# Mutating a minibinder against a bacterial cytidine deaminase

Target sequence: MEKLTEKEEKELTAAAAKVREKAHAPYSEFQVGAALLCKSGKVFTGCNVENASYGLCICAERGAVMAAVAAGERQFKGIVVITDAQPAASPCGACRQFLVEFNPEMQVVSTNLQGERRSWSAAELLPGYFSFGENDDTEPDDETDPGDKRWGV

Starting binder: GLSPDEVRRNLRRVIRALKRYARDTGDERLRQEVDQLEAVINQHPNNEYMLRDAAEVFEREGLDLDNPEQLLKLYKEVRKPAVRAMHYQ

Computed backbone of the complex, before any changes:
Amino acid sequence: MEKLTEKEEKELTAAAAKVREKAHAPYSEFQVGAALLCKSGKVFTGCNVENASYGLCICAERGAVMAAVAAGERQFKGIVVITDAQPAASPCGACRQFLVEFNPEMQVVSTNLQGERRSWSAAELLPGYFSFGENDDTEPDDETDPGDKRWGV
Amino acid sequence: GLSPDEVRRNLRRVIRALKRYARDTGDERLRQEVDQLEAVINQHPNNEYMLRDAAEVFEREGLDLDNPEQLLKLYKEVRKPAVRAMHYQ
């Protein structure tokens, strides 16, 4: 796993907290900020942007990734995500797949406004993530996470 | 407090009542919104933040599903934790 230095993490946390204030979240009233550090040293930020069509909501992490890619960056070192959730919340499944696409070893830090902190590599958040890079018959496929797909059935 | 299963049951009851209300009043926009809300809840049935926050809504507001004003208030309050579940785990 790649690791942010204490200075890098502090700077990313401040940037994530600032951009969080700009979120468009009228439906959840839940603001998320993200700050992504590229291996170049550049930082890109994003905040969640909700839509009346809920499937079109875009998480802060994906916004930060899109900004970095639009600037020509492909190599990520780490990302800080900040919310007001207690305990500090981890990225959703779509964001986990987004991050692991670029660097399974990048550090993901979730924090909240109270200073709680949780950290993983992108690969740890999404065991058995989808990839085209290997022989499919030998790649462990965690067929389905059984945890959240059984509601209401 | 309400158990996770009780919260899920109450969420289903609210959704069912909202669908009935939208049908009886011809409110197609509300019907579409409620269908989306149901889909979001079904995608995240074990999200601990959603269940905890929804439990607090039900404990505070009760479940007066026959009063349209209270039903619509309950919709807006339940929508928040459900849509939040799209952003985190």

All structures and binding effects described here were computed, not measured.

## Design 1: N42->V

The binder's N42, in helix 2, had no steady contact with the target. The predicted effect of N42->V on affinity was detrimental, so the starting binder remained the incumbent. V42 made no steady contact either, while binder R79 lost touch with target Y54. The contacts did not reveal why.

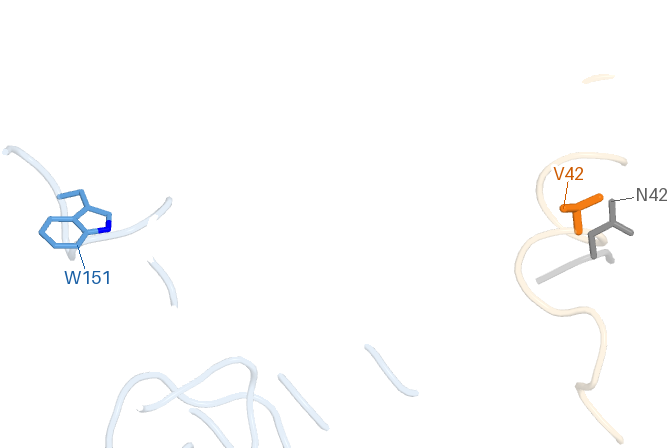
N42->V with target W151, showing the old side chain in gray, the new one in orange and the target in blue. The close-ups each come from a single predicted structure, whose polar contacts are dashed; only those that persist from model to model count as bonds in the text.

## Design 2: Y49->R, R79->Q, H87->F

Binder Y49, in helix 3, hydrogen-bonded to the backbone of target P87 and A88 and lay against P87 and A89. In helix 4, R79 touched target Y54, while H87 sat among target F30, N48, E50 and C59, hydrogen-bonding to E50.

Upon these mutations, the complex was predicted to form less readily, and the incumbent stayed. R49 kept the tyrosine's contacts but approached the like-charged target R118. Q79 met target Y27 and hydrogen-bonded to Y54. F87 gained target C57 but lost F30, N48 and the hydrogen bond. Repulsion or poorer seating may have contributed.

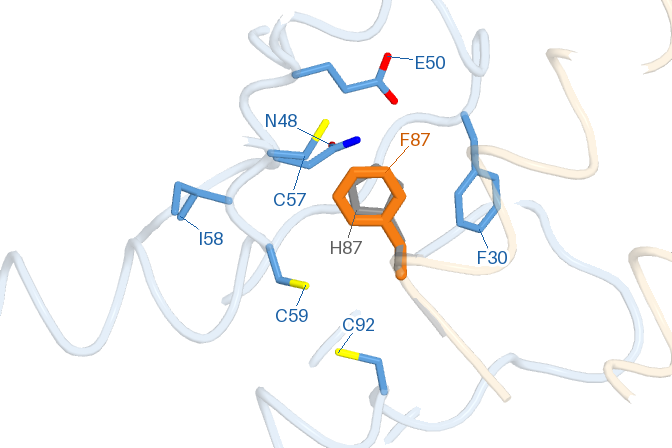
H87->F with target F30, N48, E50, C57 and C59.

## Design 3: R52->K, V83->A

Binder R52, in helix 3, hydrogen-bonded to the backbone of target Q86. V83, in helix 4, nestled against target Y27, S28 and Y54. In summary, the pair was a large predicted setback and was dropped. No reliable binding arrangement emerged. Alanine may have left a gap beside the tyrosines, or lysine may have replaced arginine's hydrogen bonding poorly.

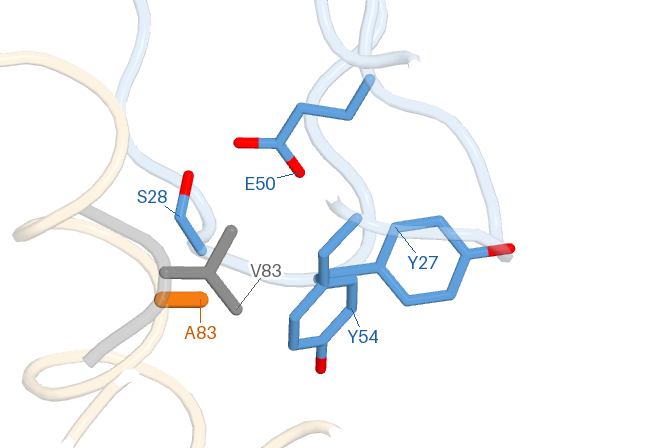
V83->A with target Y27, S28, E50 and Y54.

## Design 4: Q36->F, V40->M, Y88->L

In helix 2, binder Q36 hydrogen-bonded to the backbone of target A52 and Y54 and touched S53 and Y54, while V40 also leaned on Y54. Y88, in the binder's tail, contacted target F30 and A89.

Introducing these mutations was expected to lower binding sharply, so none was kept. The binder could not be placed with confidence. Phenylalanine cannot make glutamine's side-chain hydrogen bonds, one possible cause among the three changes.

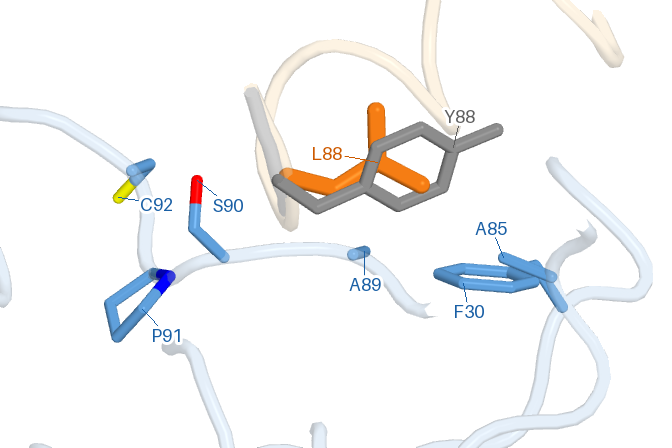
Y88->L with target F30, A85 and A89.

## Design 5: Y75->A, V83->Y, Y88->N

Binder Y75, in helix 4, only grazed target Y54. V83 sat against target Y27, S28 and Y54, and Y88 against F30 and A89. The predicted effect on affinity was strongly detrimental, and the incumbent stood. The complex had no dependable geometry. Tyrosine may have crowded the valine's niche, though two aromatic rings were removed at the same time.

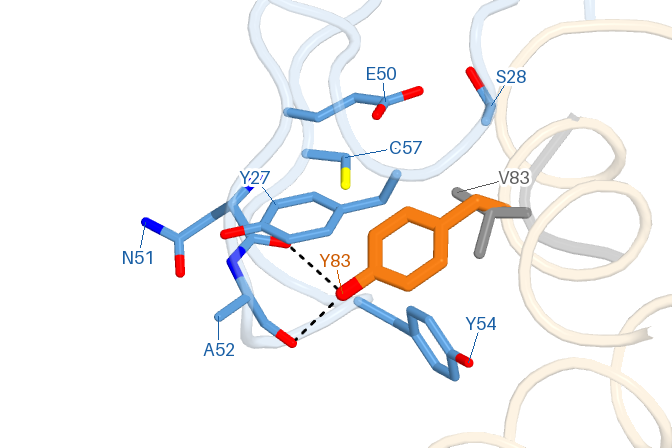
V83->Y with target Y27, S28 and Y54.

## Design 6: L11->I, Q36->Y, Q89->L

Binder L11, in helix 1, had no lasting target contact. Q36 bonded to the backbone of target A52 and Y54, and the terminal Q89 hydrogen-bonded with target S90 through its backbone.

Upon these mutations, the modelled complex formed far less readily, and they were discarded. Its arrangement was again uncertain. As in design 4, a ring had replaced Q36, which suggested a need for glutamine there without isolating it.

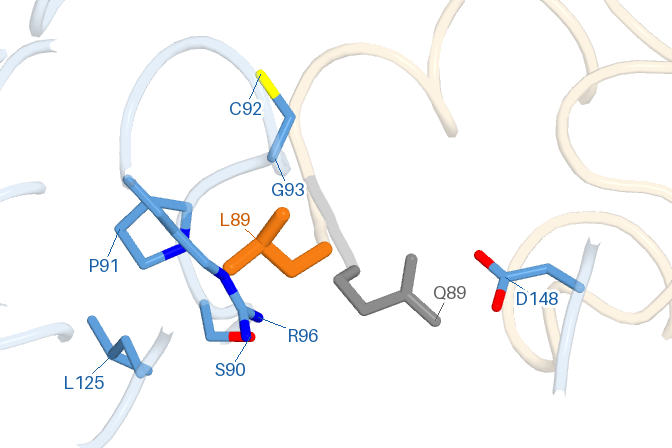
Q89->L, laid onto the earlier design's pose, with target S90, C92, G93 and R96.

## Design 7: R52->N, K80->F

Binder R52 reached the backbone of target Q86. K80, in helix 4, lay along target S28 and E29 and formed a salt bridge with E29. The predictions added up to a major setback, leaving the incumbent in place. No trustworthy pose was found. Phenylalanine cannot pair with a carboxylate, and asparagine has much less reach than arginine, so either could have mattered.

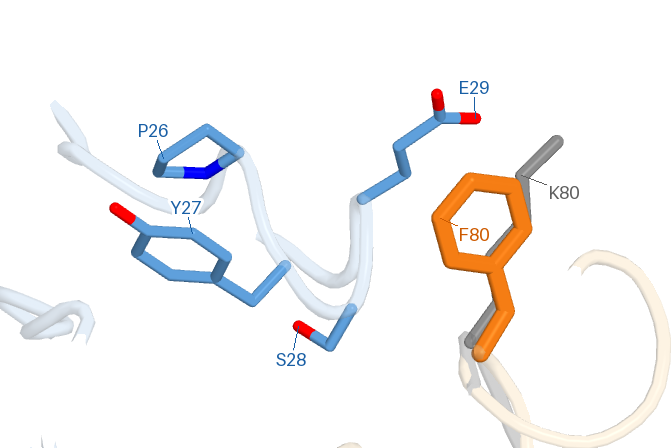
K80->F with target P26, Y27, S28 and E29.

## Design 8: P4->A, P45->E, H87->F

Binder P4, in helix 1, and P45, in a loop, made no steady target contacts. H87 occupied the pocket of target F30, N48, E50 and C59, hydrogen-bonding to E50.

Introducing the three was predicted to raise binding, and this design became the incumbent. A4 and E45 stayed out of contact. F87 gave up the hydrogen bond but, unlike in design 2, kept every pocket neighbor while adding target C57. A larger, less polar ring plausibly suited the phenylalanine and cysteines there, although the proline replacements may have helped indirectly.

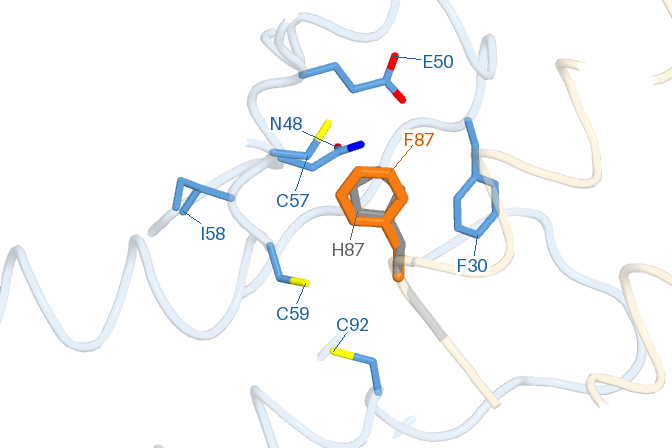
H87->F with target F30, N48, E50, C57 and C59.

## Design 9: R79->W, F87->M, Y88->T

In the new incumbent, binder R79 touched target Y27, F87 filled its pocket, and Y88 met target F30, A85 and A89. The computed effect on affinity was severely detrimental, and the mutations were dropped. The binder's placement was unresolved. Losing both rings beside target F30 was a plausible cause, as was the bulk of W79.

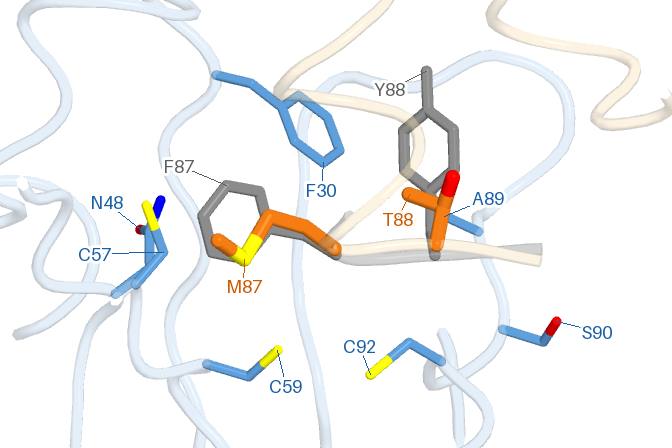
F87->M and Y88->T with target F30, N48, C57, C59 and A89.

## Design 10: Y49->R

Binder Y49 hydrogen-bonded to the backbone of target P87 and A88 and rested against P87 and A89. Upon Y49->R, the complex was predicted to form more readily, making this the incumbent.

R49 preserved those contacts, this time without a close approach to target R118. Binder Q89 gained contact with target R96, while binder R84 left target S28. Arginine's long, flexible side chain ends in a strong hydrogen-bond donor, which probably suited the loop's backbone carbonyls.

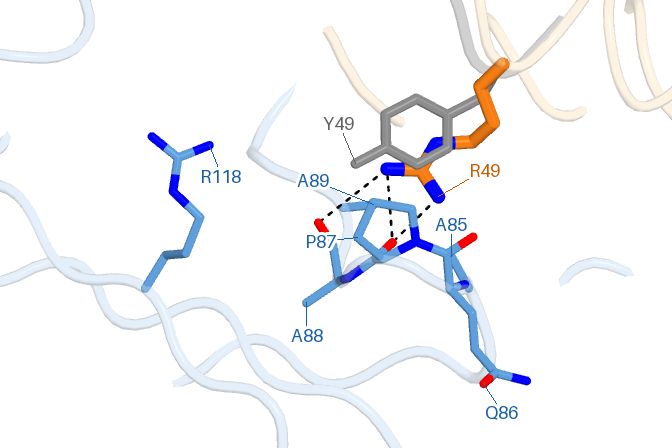
Y49->R with target P87, A88, A89 and R118.

## Design 11: K80->V, M86->W, Y88->F

Binder K80 paired with target E29, M86 in helix 4 leaned on target Y54, and Y88 touched target F30 and A89. Overall, these mutations were a large predicted setback and were not retained.

The binder shifted. V80 still touched target S28 and E29 but had no salt bridge, W86 reached Y54 and G55, and F88 kept only F30. Despite new contacts from binder R84 and F87, R49 lost its backbone hydrogen bonds. The bulky tryptophan may have displaced the binder, though it was not tested alone.

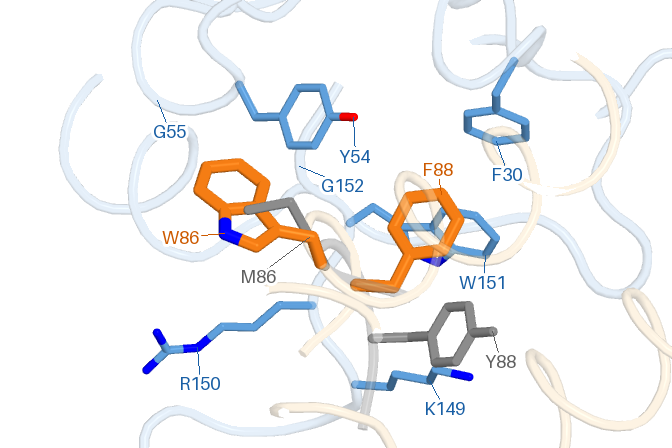
Y88->F and M86->W, with the old binder laid onto the new pose, beside target F30, Y54 and G55.

## Design 12: R49->K, F87->H, Q89->N

Binder R49 held the target's P87–A89 loop, and F87 sat in its pocket. Q89 hydrogen-bonded to target S90 and R96 and touched C92. Introducing these mutations was expected to lower binding greatly, so the incumbent remained.

K49 merely brushed target Q86, suggesting that positive charge alone could not replace arginine. H87 hydrogen-bonded to target N48 and E50 but lost both cysteines. The shorter N89 kept only a backbone hydrogen bond to target S90.

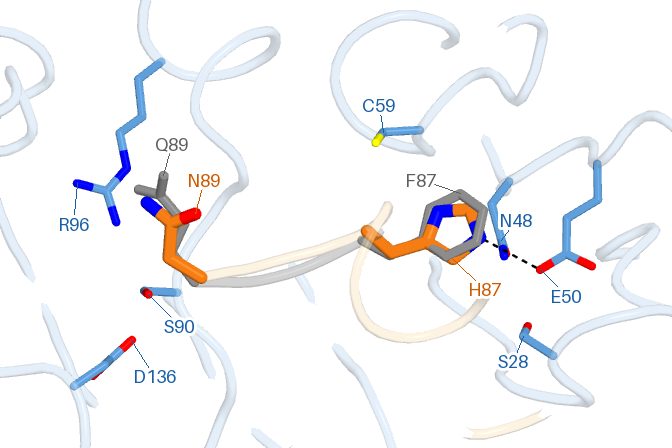
F87->H and Q89->N with target N48, E50, C59, S90 and R96.

## Design 13: R79->Q, P81->V

Binder R79 lay against target Y27 and Y54, while P81, also in helix 4, had no steady target contact. The predicted effect on affinity was beneficial, and both mutations entered the incumbent.

Q79 kept Y27 and hydrogen-bonded to Y54, while V81 remained out of contact. The new bond may have helped, as may removing a proline, which interrupts a helix's backbone hydrogen bonding. All the mutations of design 2 were now present in a favored design, so their effect apparently depended on the surrounding sequence.

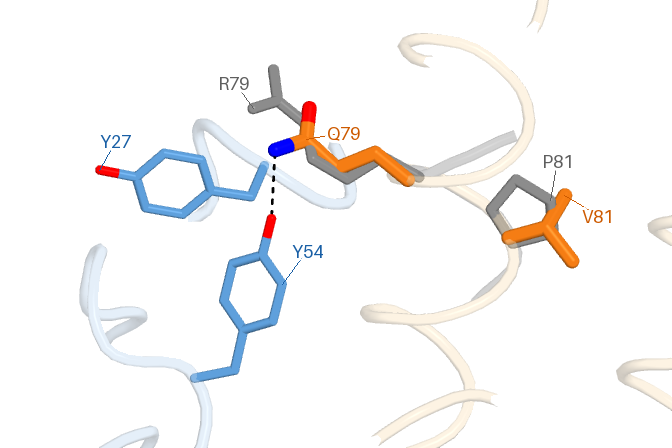
R79->Q and P81->V with target Y27 and Y54.

## Design 14: R49->M

Binder R49 hydrogen-bonded to the backbone of target P87 and A88. Upon R49->M, the modelled complex formed less readily, and arginine was kept. M49 only skimmed target A85 and P87. Methionine has length but no side-chain donor, whereas tyrosine and arginine had both bonded to this loop, so those bonds probably mattered.

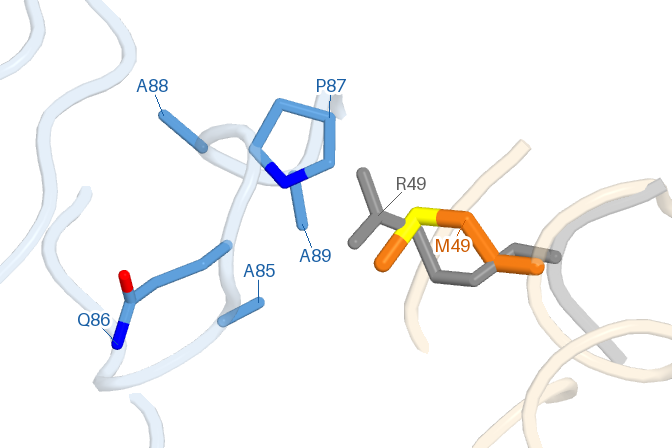
R49->M with target A85, P87, A88 and A89.

## Design 15: F87->L

Binder F87 contacted target F30, N48, E50, C57 and C59. The computed verdict on F87->L was a large setback, and phenylalanine stayed.

L87 retained only E50 and C59 from that pocket, adding a backbone hydrogen bond with target C92. Binder R84 and Y88 gained contacts, but R49 and Q89 lost some. Since leucine is also hydrophobic, the pocket seemed to need a ring's size and flat shape.

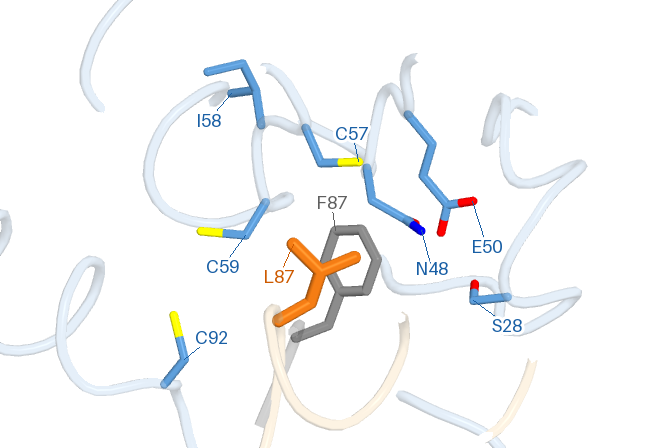
F87->L with target N48, E50, C57, C59 and C92.

## Design 16: Q36->E, Y75->F, Y88->R

Binder Q36 bonded to the backbone of target A52 and Y54, Y75 grazed Y54, and Y88 touched target F30 and A89. Introducing these mutations was predicted to lower binding markedly, and none was adopted.

E36 lost the bond to A52, probably because glutamate lacks the amide donor, and F75 made no steady contact. R88 kept the tyrosine's neighbors and formed a salt bridge with target E61. However, binder R49 lost part of its hold and M86 left target Y54, so the new charge pair apparently did not compensate.

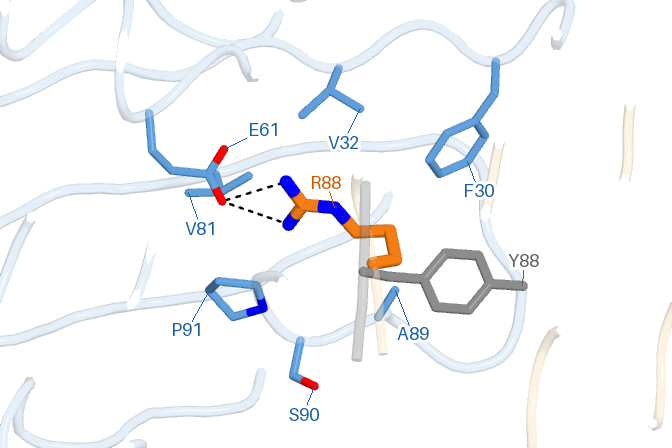
Y88->R with target F30, E61 and A89.

## Design 17: K80->G

Binder K80 lay along target S28 and formed a salt bridge with E29. The expected effect of K80->G on affinity was detrimental, so lysine remained. G80 made only faint contact with target Y27 and S28. The missing salt bridge, common to every replacement tried here, was a likely cause, and glycine may also have loosened the helix.

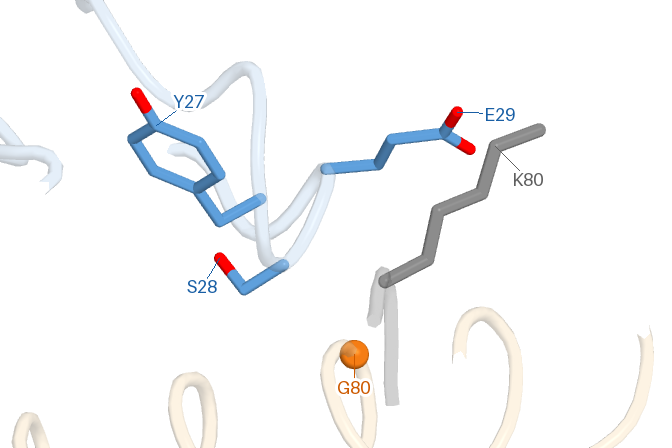
K80->G with target Y27, S28 and E29.

## The resulting binder

Design 13 was the best overall, carrying P4->A, P45->E, Y49->R, R79->Q, P81->V and H87->F. It was predicted to bind far better than the starting binder, with a confidently modelled interface.

Final sequence: GLSADEVRRNLRRVIRALKRYARDTGDERLRQEVDQLEAVINQHENNERMLRDAAEVFEREGLDLDNPEQLLKLYKEVQKVAVRAMFYQ

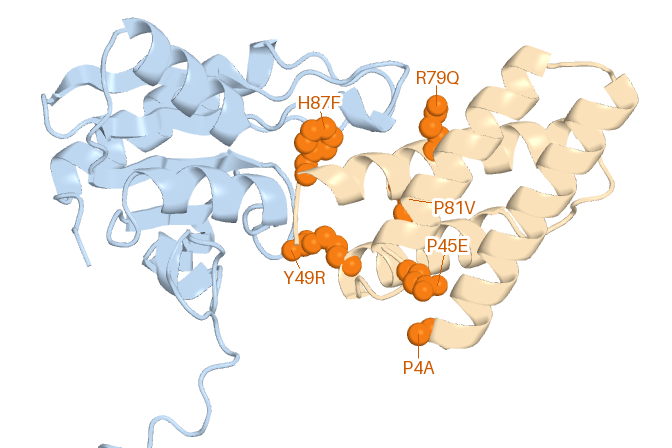
The final complex, with the target in pale blue, the binder in pale orange and side chains that differ from the start as orange spheres.

## What this target wants

The predictions favored phenylalanine at binder position 87, in the pocket of target F30, N48, E50, C57 and C59. They also favored arginine at 49, bonding to the backbone of target P87 and A88, and lysine at 80, opposite target E29. Single mutations argued against leucine at 87, methionine at 49 and glycine at 80.

Other preferences were less certain, resting on combined mutations. Target Y54 was surrounded by binder Q36 and Q79, which supplied hydrogen bonds, and V40, V83 and M86, which supplied nonpolar contact. At the binder's end, R84 and Y88 met target F30, while Q89 reached S90 and R96. Designs that put a ring at 36, resized V83, enlarged M86, or replaced R52, Y88 or Q89 all fared much worse in the predictions, so those changes are best approached cautiously and one at a time.